Notes on a minibinder for an acyl carrier protein

The target is acyl carrier protein from Nitrososphaerota; the sequence shown may be one domain of it.
Target sequence: MDKLEEIIAKNFELDPSQIKKEMTPADIETWDSLSQLNLISAIEKEFQIKLEIDEIFTVMKIGDIYDLLSKKGVL
Starting binder sequence: QPEERLLISKEDDGFFSEVRRVEDEDGNIYYILEFRYKQGGVVKTKTKDLNAPKEEQRDELFEFHEEVKEIREEIREEERREREEQQ

Structure prediction before any mutation:
């Protein structure tokens, strides 16, 4: 289990084994705009980065988080 | 012909939150945040248009976020207190 997976699981109160990259807010009951911003804050702290508004709001599914961080070079 | 795209929209446990992306006719992109909640039997709405200068938008986003978190905590605490008063 990587650190990003752990952060996501904790943020959405899920077991890490439940996380799938195709999952969206419709699939995760705890995922709303507040929990998304909480998630962004936790990621910024862990990976020591600062995401811009346009980057924050590109996240529509779990896989988008992985893609964003890969583009940033921190994964 | 402005275009709006719904990014996040969720209603859960008496709270509604929504983020919309707007592209205006000139191609400018901004975001509209909406949080709707019930407090004291009254439905209330808090909105924010993230259309400030680019360097200020992040601060405004997280300021709005903190305000909404405080409201949500107030409501949770009121509900807890009400339950305790019924014992």
């Amino acid at each position: 289990m990587d650190k990003l997976e752990e952060i996501i699981a904790k943020n959405f109160e899920l077991d890490p084994s439940q996380i799938k990259k195709e999952m969206t807010p419709a699939d995760i009951e705890t995922w709303d705009s507040l929990s998304q911003l909480n998630l962004i804050s936790a990621i910024e702290k862990e990976f020591q980065i600062k995401l811009e508004i346009d980057e924050i709001f590109t996240v529509m599914k779990i896989g988008d988080i992985y893609d964003l961080l890969s583009k940033k070079g921190v994964l | 012909q402005p275009e709006e795209r719904l990014l996040i929209s969720k209603e859960d446990d008496g709270f509604f939150s929504e983020v919309r992306r707007v592209e205006d006719e000139d191609g400018n992109i901004y975001y509209i945040l909406e949080f709707r909640y019930k407090q004291g039997g009254v439905v209330k709405t808090k909105t924010k248009d993230l259309n400030a200068p680019k360097e200020e938008q992040r601060d405004e986003l997280f300021e709005f976020h903190e305000e909404v978190k405080e409201i949500r905590e107030e409501i949770r605490e009121e509900e807890r207190r009400e339950r305790e008063e019924q014992q």
Every structure and every binding outcome below comes from computation; none has been measured in a laboratory.

The first mutant carries two swaps in the binder, aspartate 12 to serine and histidine 65 to asparagine. Predicted binding is unchanged, so the starting design stays the parent. Asp12 lies on the first strand, where its negative charge sits close to the target's Glu29, also negative. Ser12 makes a hydrogen bond to Glu29 instead. On the first helix, His65 packs against the target's Leu34 and Leu37 and hydrogen-bonds to Asn38, and Asn65 keeps all of that. Elsewhere, the binder's Phe35 loses its packing on Leu34. Relieving a like-charge contact should help, but any gain here is too small to show in the ranking.

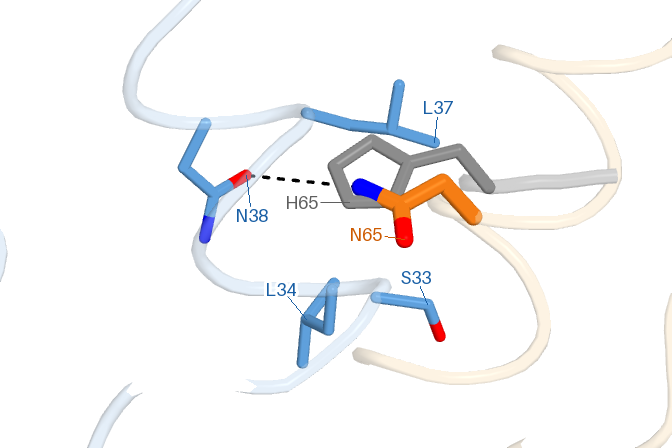
Close-up of histidine 65 to asparagine, with the old side chain in gray, the new one in orange and the target's Ser33, Leu34, Leu37 and Asn38 in blue. These views use one predicted model apiece and draw its polar contacts as dashes; the text counts only contacts that most of the models share.

The next mutant has one swap, arginine 58 to histidine, on the binder's first helix. It ranks about level with the parent, which stays as it was. Arg58 forms a salt bridge with the target's Glu44 and a hydrogen bond to the backbone of Leu51. His58 gives up the Leu51 bond but still hydrogen-bonds to Glu44, and it packs on Glu44 and Lys50. Around it, Phe62 picks up Ile40 and Tyr31 packs on Asp54, while Lys54 loses its salt bridge with Asp54 and Phe35 its contact with Leu34. The likely reading is that a smaller polar ring can stand in for the arginine here, since it still answers Glu44.

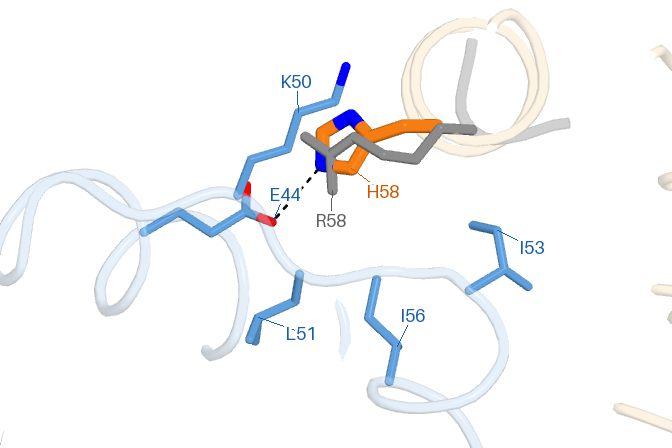
Close-up of arginine 58 to histidine, with the target's Glu44, Lys50, Leu51, Ile53 and Ile56.

Now phenylalanine 35 to arginine, on the binder's third strand. Predicted binding is greatly reduced, and the swap is dropped. Phe35 rests against the target's Leu34, a nonpolar partner for a nonpolar ring. Arg35 leaves Leu34 and hydrogen-bonds to Ser33, and the binder's Ile8 loses its packing on Asp32 and Gln36. The Phe35 contact with Leu34 also disappears in the two mutants above without any penalty, so its loss alone is not a full explanation. A long charged chain is probably a poor replacement for an aromatic ring beside this leucine.

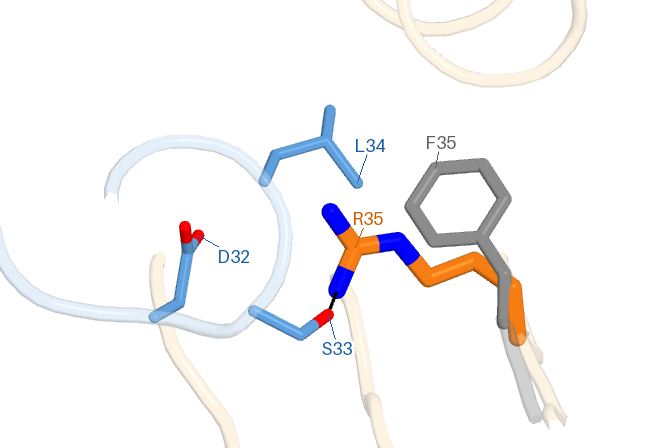
Close-up of phenylalanine 35 to arginine, with the target's Asp32, Ser33 and Leu34.

Isoleucine 8 to leucine is a swap on the first strand between two side chains of the same size and greasiness. The mutant comes out neither ahead nor behind in the prediction, and the parent is kept. Ile8 packs on the target's Asp32, Ser33 and Gln36; Leu8 keeps the first two and trades Gln36 for Pro25. Arg58 gains packing on Ile53, and Phe35 again lets go of Leu34. The near-equal result fits the near-equal chemistry.

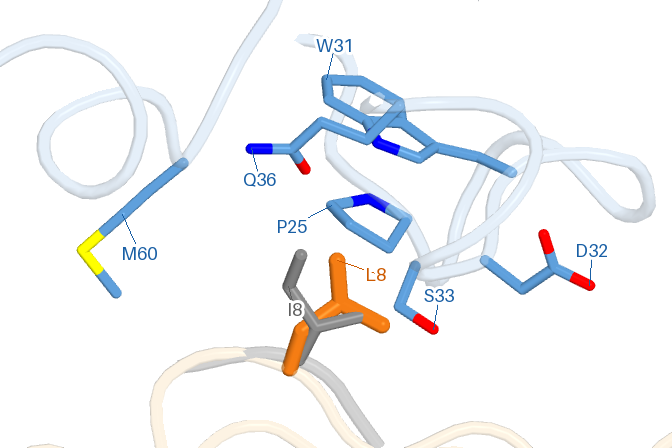
Close-up of isoleucine 8 to leucine, with the target's Pro25, Trp31, Asp32, Ser33, Gln36 and Met60.

Two charged residues on the binder's helix change together in the next mutant: lysine 54 to leucine and arginine 72 to valine. Predicted binding is again unchanged, and neither swap is carried forward. Lys54 has a salt bridge with the target's Asp54, and Leu54 has no lasting contact at all. Arg72 has a salt bridge with Asp32 and packs on Leu34, whereas Val72 makes only slight contact with Leu34. Two salt bridges vanish at little predicted cost, perhaps because charged pairs at an exposed edge must also give up their contact with water.

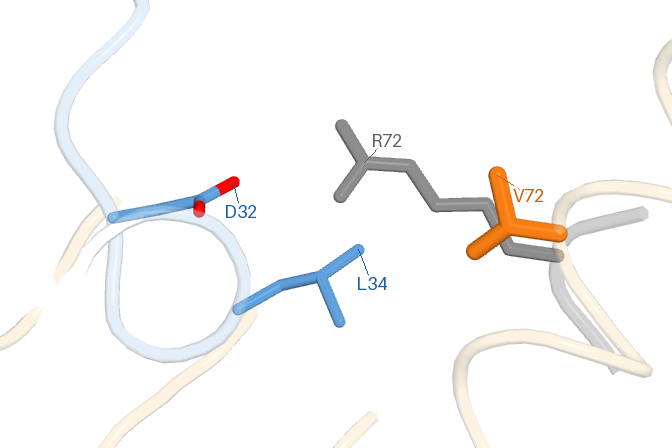
Close-up of arginine 72 to valine, with the target's Asp32 and Leu34.

The next mutant combines lysine 10 to glutamine, leucine 61 to phenylalanine and lysine 69 to aspartate. It ranks far lower than the parent and is set aside. In the parent, Lys10 on the first strand hydrogen-bonds to the backbone of the target's Pro25 and Ile28 and packs on Pro25 and Asp32. Leu61, on the helix, packs on Leu37, Ile53 and Phe57, while Lys69 makes only light contact with Asn38. The model gives no trustworthy placement for the mutant, so its new contacts cannot be read. Losing the positive charge at position 10, near Asp32, may contribute, but the three swaps cannot be separated.

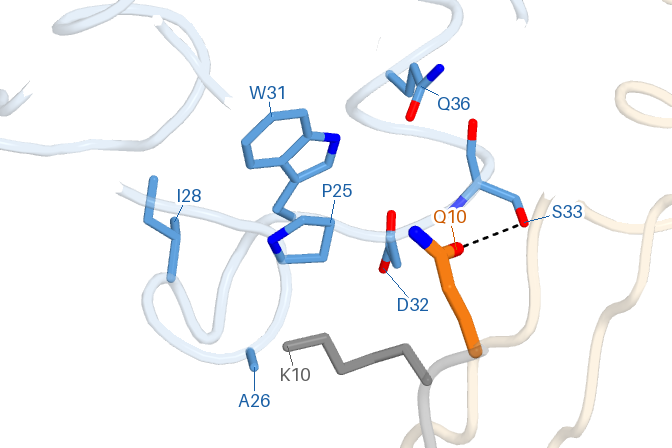
Close-up of lysine 10 to glutamine, with the target's Pro25, Ala26, Ile28, Trp31, Asp32, Ser33 and Gln36.

Three larger, aromatic side chains arrive at once in serine 17 to tyrosine, valine 19 to phenylalanine and glutamine 57 to tyrosine. Predicted binding is reduced, and the parent remains. Ser17, on the second strand, hydrogen-bonds to the target's Ser33; Tyr17 packs on Ser33 and Leu34 instead. Val19, on the same strand, packs on Phe57, and Phe19 adds Ile53. On the helix, Gln57 has little contact with Ile53, while Tyr57 packs on it. Ile8 gains Pro25 and Trp31, and Leu7 exchanges Met60 for Gln36, but Leu61 loses Phe57 and Phe35 loses Leu34. The new contacts alone would not foretell this result; the added bulk may disturb neighbors that already fit.

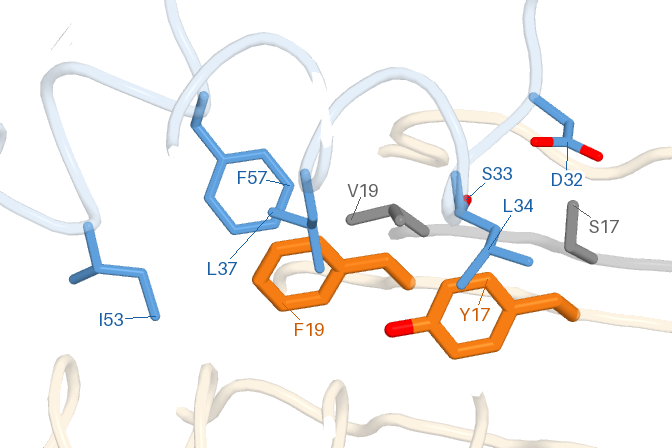
Close-up of serine 17 to tyrosine and valine 19 to phenylalanine, with the target's Asp32, Ser33, Leu34, Leu37, Ile53 and Phe57.

Another triple mutant brings leucine 7 to valine, lysine 10 to arginine and leucine 61 to proline. It comes out far behind in the prediction, and nothing is kept. Leu7, on the first strand, packs on the target's Phe57 and Met60; the roles of Lys10 and Leu61 are those described above. Once more the model cannot place the mutant reliably, so there are no new contacts to compare. Proline is well known to disrupt helices, which makes the swap at position 61 a plausible contributor, though the other two are not cleared.

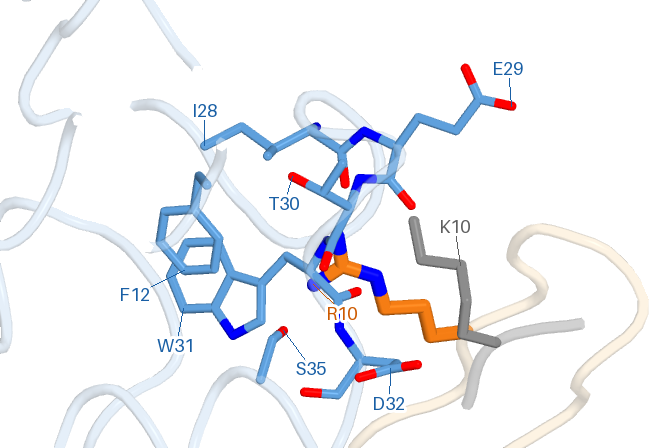
Close-up of lysine 10 to arginine, with the variant laid onto the earlier design's pose and the target's Phe12, Ile28, Glu29, Thr30, Trp31, Asp32 and Ser35 shown.

Histidine 65 to asparagine returns, this time beside valine 68 to alanine, one turn further along the helix. Predicted binding is improved, and both swaps are carried forward in a new parent. Asn65 still packs on the target's Leu34 and Leu37, but now hydrogen-bonds to the backbone of Leu34 rather than to Asn38. Ala68 keeps Val68's packing on Leu34 with a smaller side chain. Nearby, Lys69 now packs on Leu34 and hydrogen-bonds to Asn38. The smaller alanine may leave room for that, but valine 68 to alanine is never tried alone, so the gain belongs to the pair.

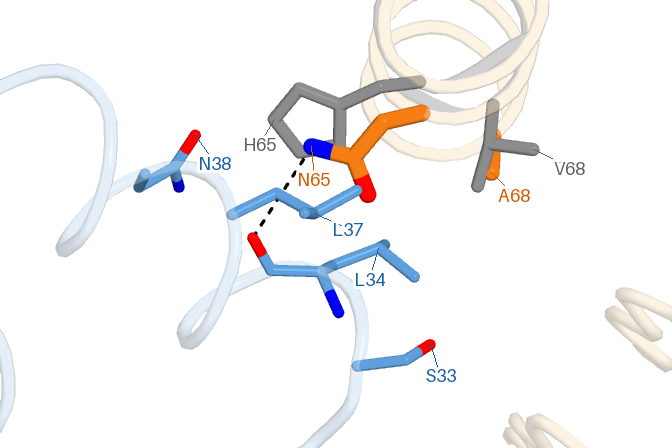
Close-up of histidine 65 to asparagine and valine 68 to alanine, with the target's Ser33, Leu34, Leu37 and Asn38.

On this new parent, the next mutant joins aspartate 12 to serine, lysine 38 to glutamate and arginine 58 to histidine. It ranks higher, and all three swaps are carried forward. Ser12 replaces a negative charge near the target's Glu29 with a hydrogen bond to it. Arg58 has its salt bridge with Glu44 and its bond to the Leu51 backbone, but also sits near the like-charged Lys50; His58 hydrogen-bonds to Glu44 and packs on Lys50. Position 38, on the third strand, has no lasting target contact before or after. Phe62 gains Ile40 and Ser41, and Asn65 regains its bond to Asn38. Less like-charge repulsion is a reasonable explanation, but the credit cannot be divided among the three.

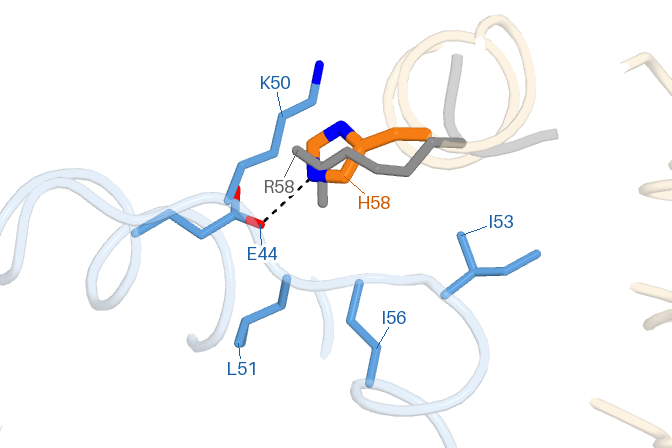
Close-up of arginine 58 to histidine, with the target's Glu44, Lys50, Leu51, Ile53 and Ile56.

Lysine 10 to arginine now comes by itself. Predicted binding is reduced, so lysine stays. In the current parent, Lys10 hydrogen-bonds to the backbone of the target's Pro25, Ile28 and Trp31 and packs on Asp32. Arg10 keeps the packing but only the Pro25 bond, and Ser12 loses its hydrogen bond to Glu29. Since both side chains are positive, charge alone does not seem to satisfy this spot; the bulkier arginine probably fits less well.

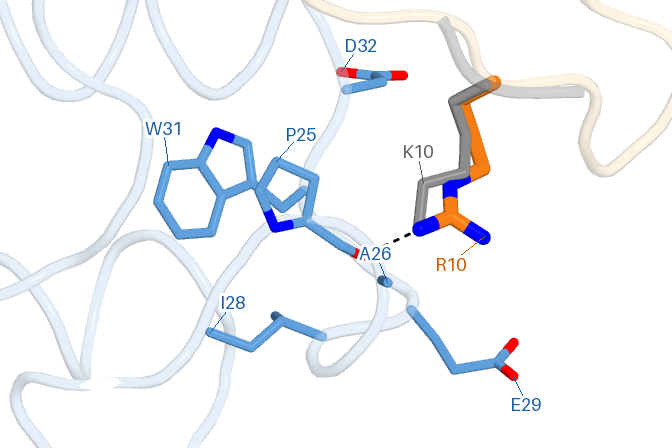
Close-up of lysine 10 to arginine, with the target's Pro25, Ala26, Ile28, Glu29, Trp31 and Asp32.

The next mutant pairs valine 19 to isoleucine with aspartate 59 to glutamate. It ranks level with the parent, which is retained. Val19 packs on the target's Phe57, and Ile19 holds that contact while adding Ser33. Position 59, on the helix, has no lasting target contact with either acid. Ile8 swaps Gln36 for Pro25. Both changes are conservative, one greasy for greasy and one acid for acid, which suits a flat result.

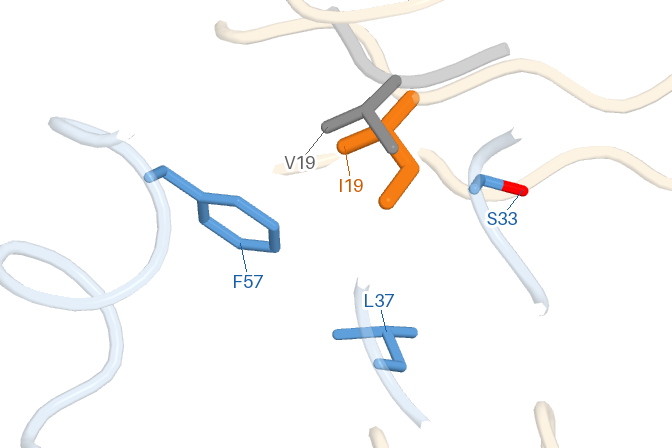
Close-up of valine 19 to isoleucine, with the target's Ser33, Leu37 and Phe57.

Arginine 72 to glutamine revisits the far part of the helix, alone this time. Predicted binding is unchanged, and arginine stays. Gln72 loses the salt bridge with the target's Asp32 but still packs on Leu34. Lys10 gains a hydrogen bond to the backbone of Glu29, while Lys69 loses its packing on Leu34 and Asn38. As with valine at this position, the salt bridge appears to add little in the prediction.

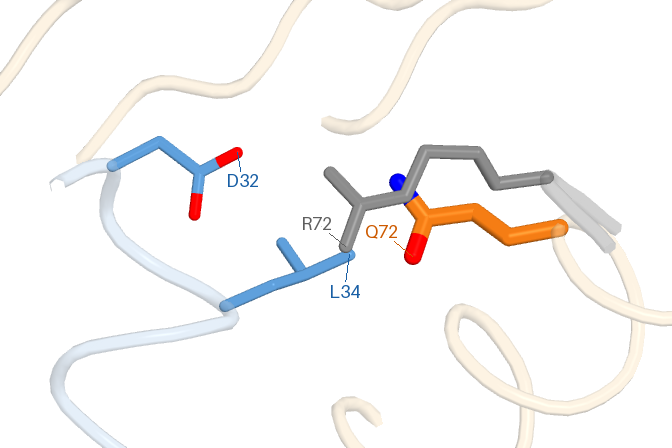
Close-up of arginine 72 to glutamine, with the target's Asp32 and Leu34.

Lysine 69 to glutamine is a single swap on the same face of the helix. The mutant comes out ahead in the prediction and becomes the parent. Lys69 packs on the target's Leu34 and Asn38 and hydrogen-bonds to Asn38. Gln69 keeps the Leu34 packing and the hydrogen bond, and His58 gains packing on Glu44. The contacts barely change, so they explain little; perhaps an uncharged polar side chain simply suits the uncharged Asn38 better.

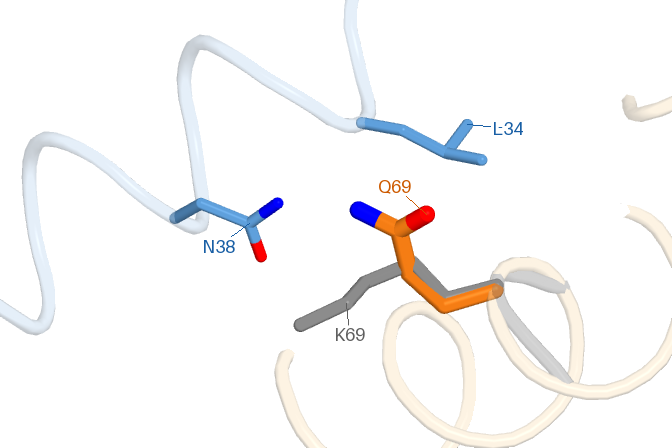
Close-up of lysine 69 to glutamine, with the target's Leu34 and Asn38.

Leucine 50 to alanine changes a loop residue of the binder. Predicted binding is greatly reduced, and leucine is kept. Leu50 packs on the target's Ile53, and the much smaller Ala50 has no lasting contact. Leu33 gains Phe57 and Lys54 gains a salt bridge and packing with Glu52, yet Ser17 loses its hydrogen bond to Ser33. The lost greasy contact probably matters, and the new salt bridge does not make up for it.

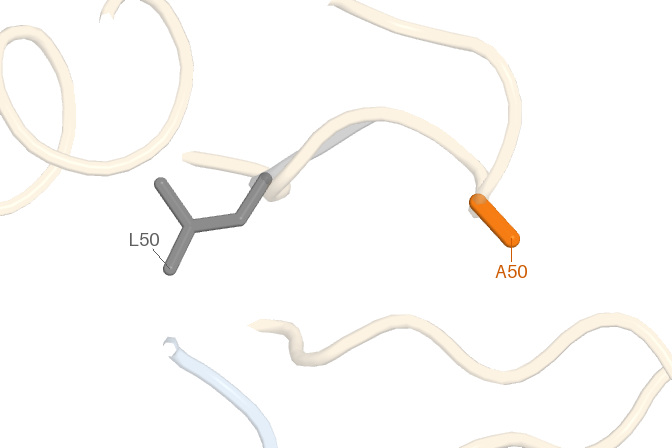
Close-up of leucine 50 to alanine, with the old binder laid onto the new pose and no target residue close enough to be drawn.

Three tyrosines come together in lysine 10 to tyrosine, serine 12 to tyrosine and asparagine 65 to tyrosine. This mutant ranks far lower, and the parent stands. Tyr10 packs on the target's Pro25, Asp32 and Ser33 and hydrogen-bonds to Gln36, but loses all of Lys10's bonds to the backbone. Tyr12 packs on Glu29 without Ser12's hydrogen bond. Tyr65 packs on Ser33, Leu34 and Leu37 but gives up the bond to Asn38. Lys54 gains Glu52, while Leu7 loses Met60 and Ile8 loses Asp32 and Ser33. Large rings probably replace specific polar contacts with looser packing, though no single tyrosine can be blamed.

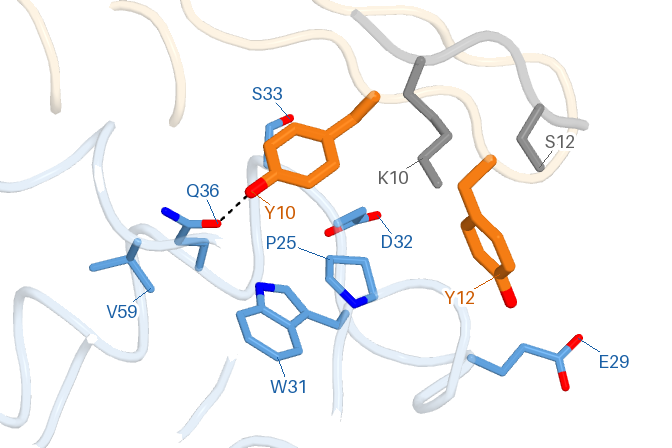
Close-up of lysine 10 to tyrosine and serine 12 to tyrosine, with the old binder laid onto the new pose and the target's Pro25, Glu29, Trp31, Asp32, Ser33, Gln36 and Val59 shown.

The overall best is therefore the parent that carries lysine 69 to glutamine. It differs from the starting design by six swaps: aspartate 12 to serine, lysine 38 to glutamate, arginine 58 to histidine, histidine 65 to asparagine, valine 68 to alanine and lysine 69 to glutamine. It ranks far higher than the start in the prediction.
Final binder sequence: QPEERLLISKESDGFFSEVRRVEDEDGNIYYILEFRYEQGGVVKTKTKDLNAPKEEQHDELFEFNEEAQEIREEIREEERREREEQQ

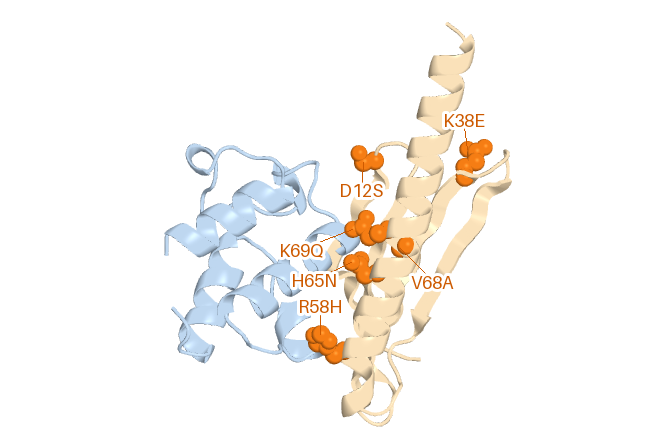
The whole final complex, with the target in pale blue, the binder in pale orange and the side chains that differ from the start as orange spheres.

What the predictions favor for this target is a greasy core with well-matched polar contacts around it. Leu7, Val19, Leu61 and Phe62 of the binder cover the target's Leu37, Ile56, Phe57 and Met60, and Leu50 reaches Ile53. Leucine at 50 and phenylalanine at 35 have the clearest support, since alanine and arginine there, each tried alone, rank far lower. Positions 8 and 19 accept a close relative: leucine for isoleucine, and isoleucine for valine. Leucine at 61 looks worth keeping, but its replacements were only tried in company.

Position 10 wants lysine, which reaches the backbone around Pro25, Ile28 and Trp31; even arginine alone is predicted to be worse. Along the helix, small or uncharged polar side chains do well against Leu34 and Asn38: asparagine at 65 with alanine at 68, and glutamine at 69, the last supported by itself. Histidine at 58 is an acceptable answer to Glu44, and serine at 12 avoids placing a negative charge beside Glu29, though their gains came only in combination.

The things to avoid are a charged chain at 35, a shortened side chain at 50 and, more tentatively, bulky aromatics added where the fit is already close. Salt bridges deserve less trust than they usually get: losing the one at 72 leaves predicted binding unchanged with glutamine, and also with valine when Lys54 is replaced too.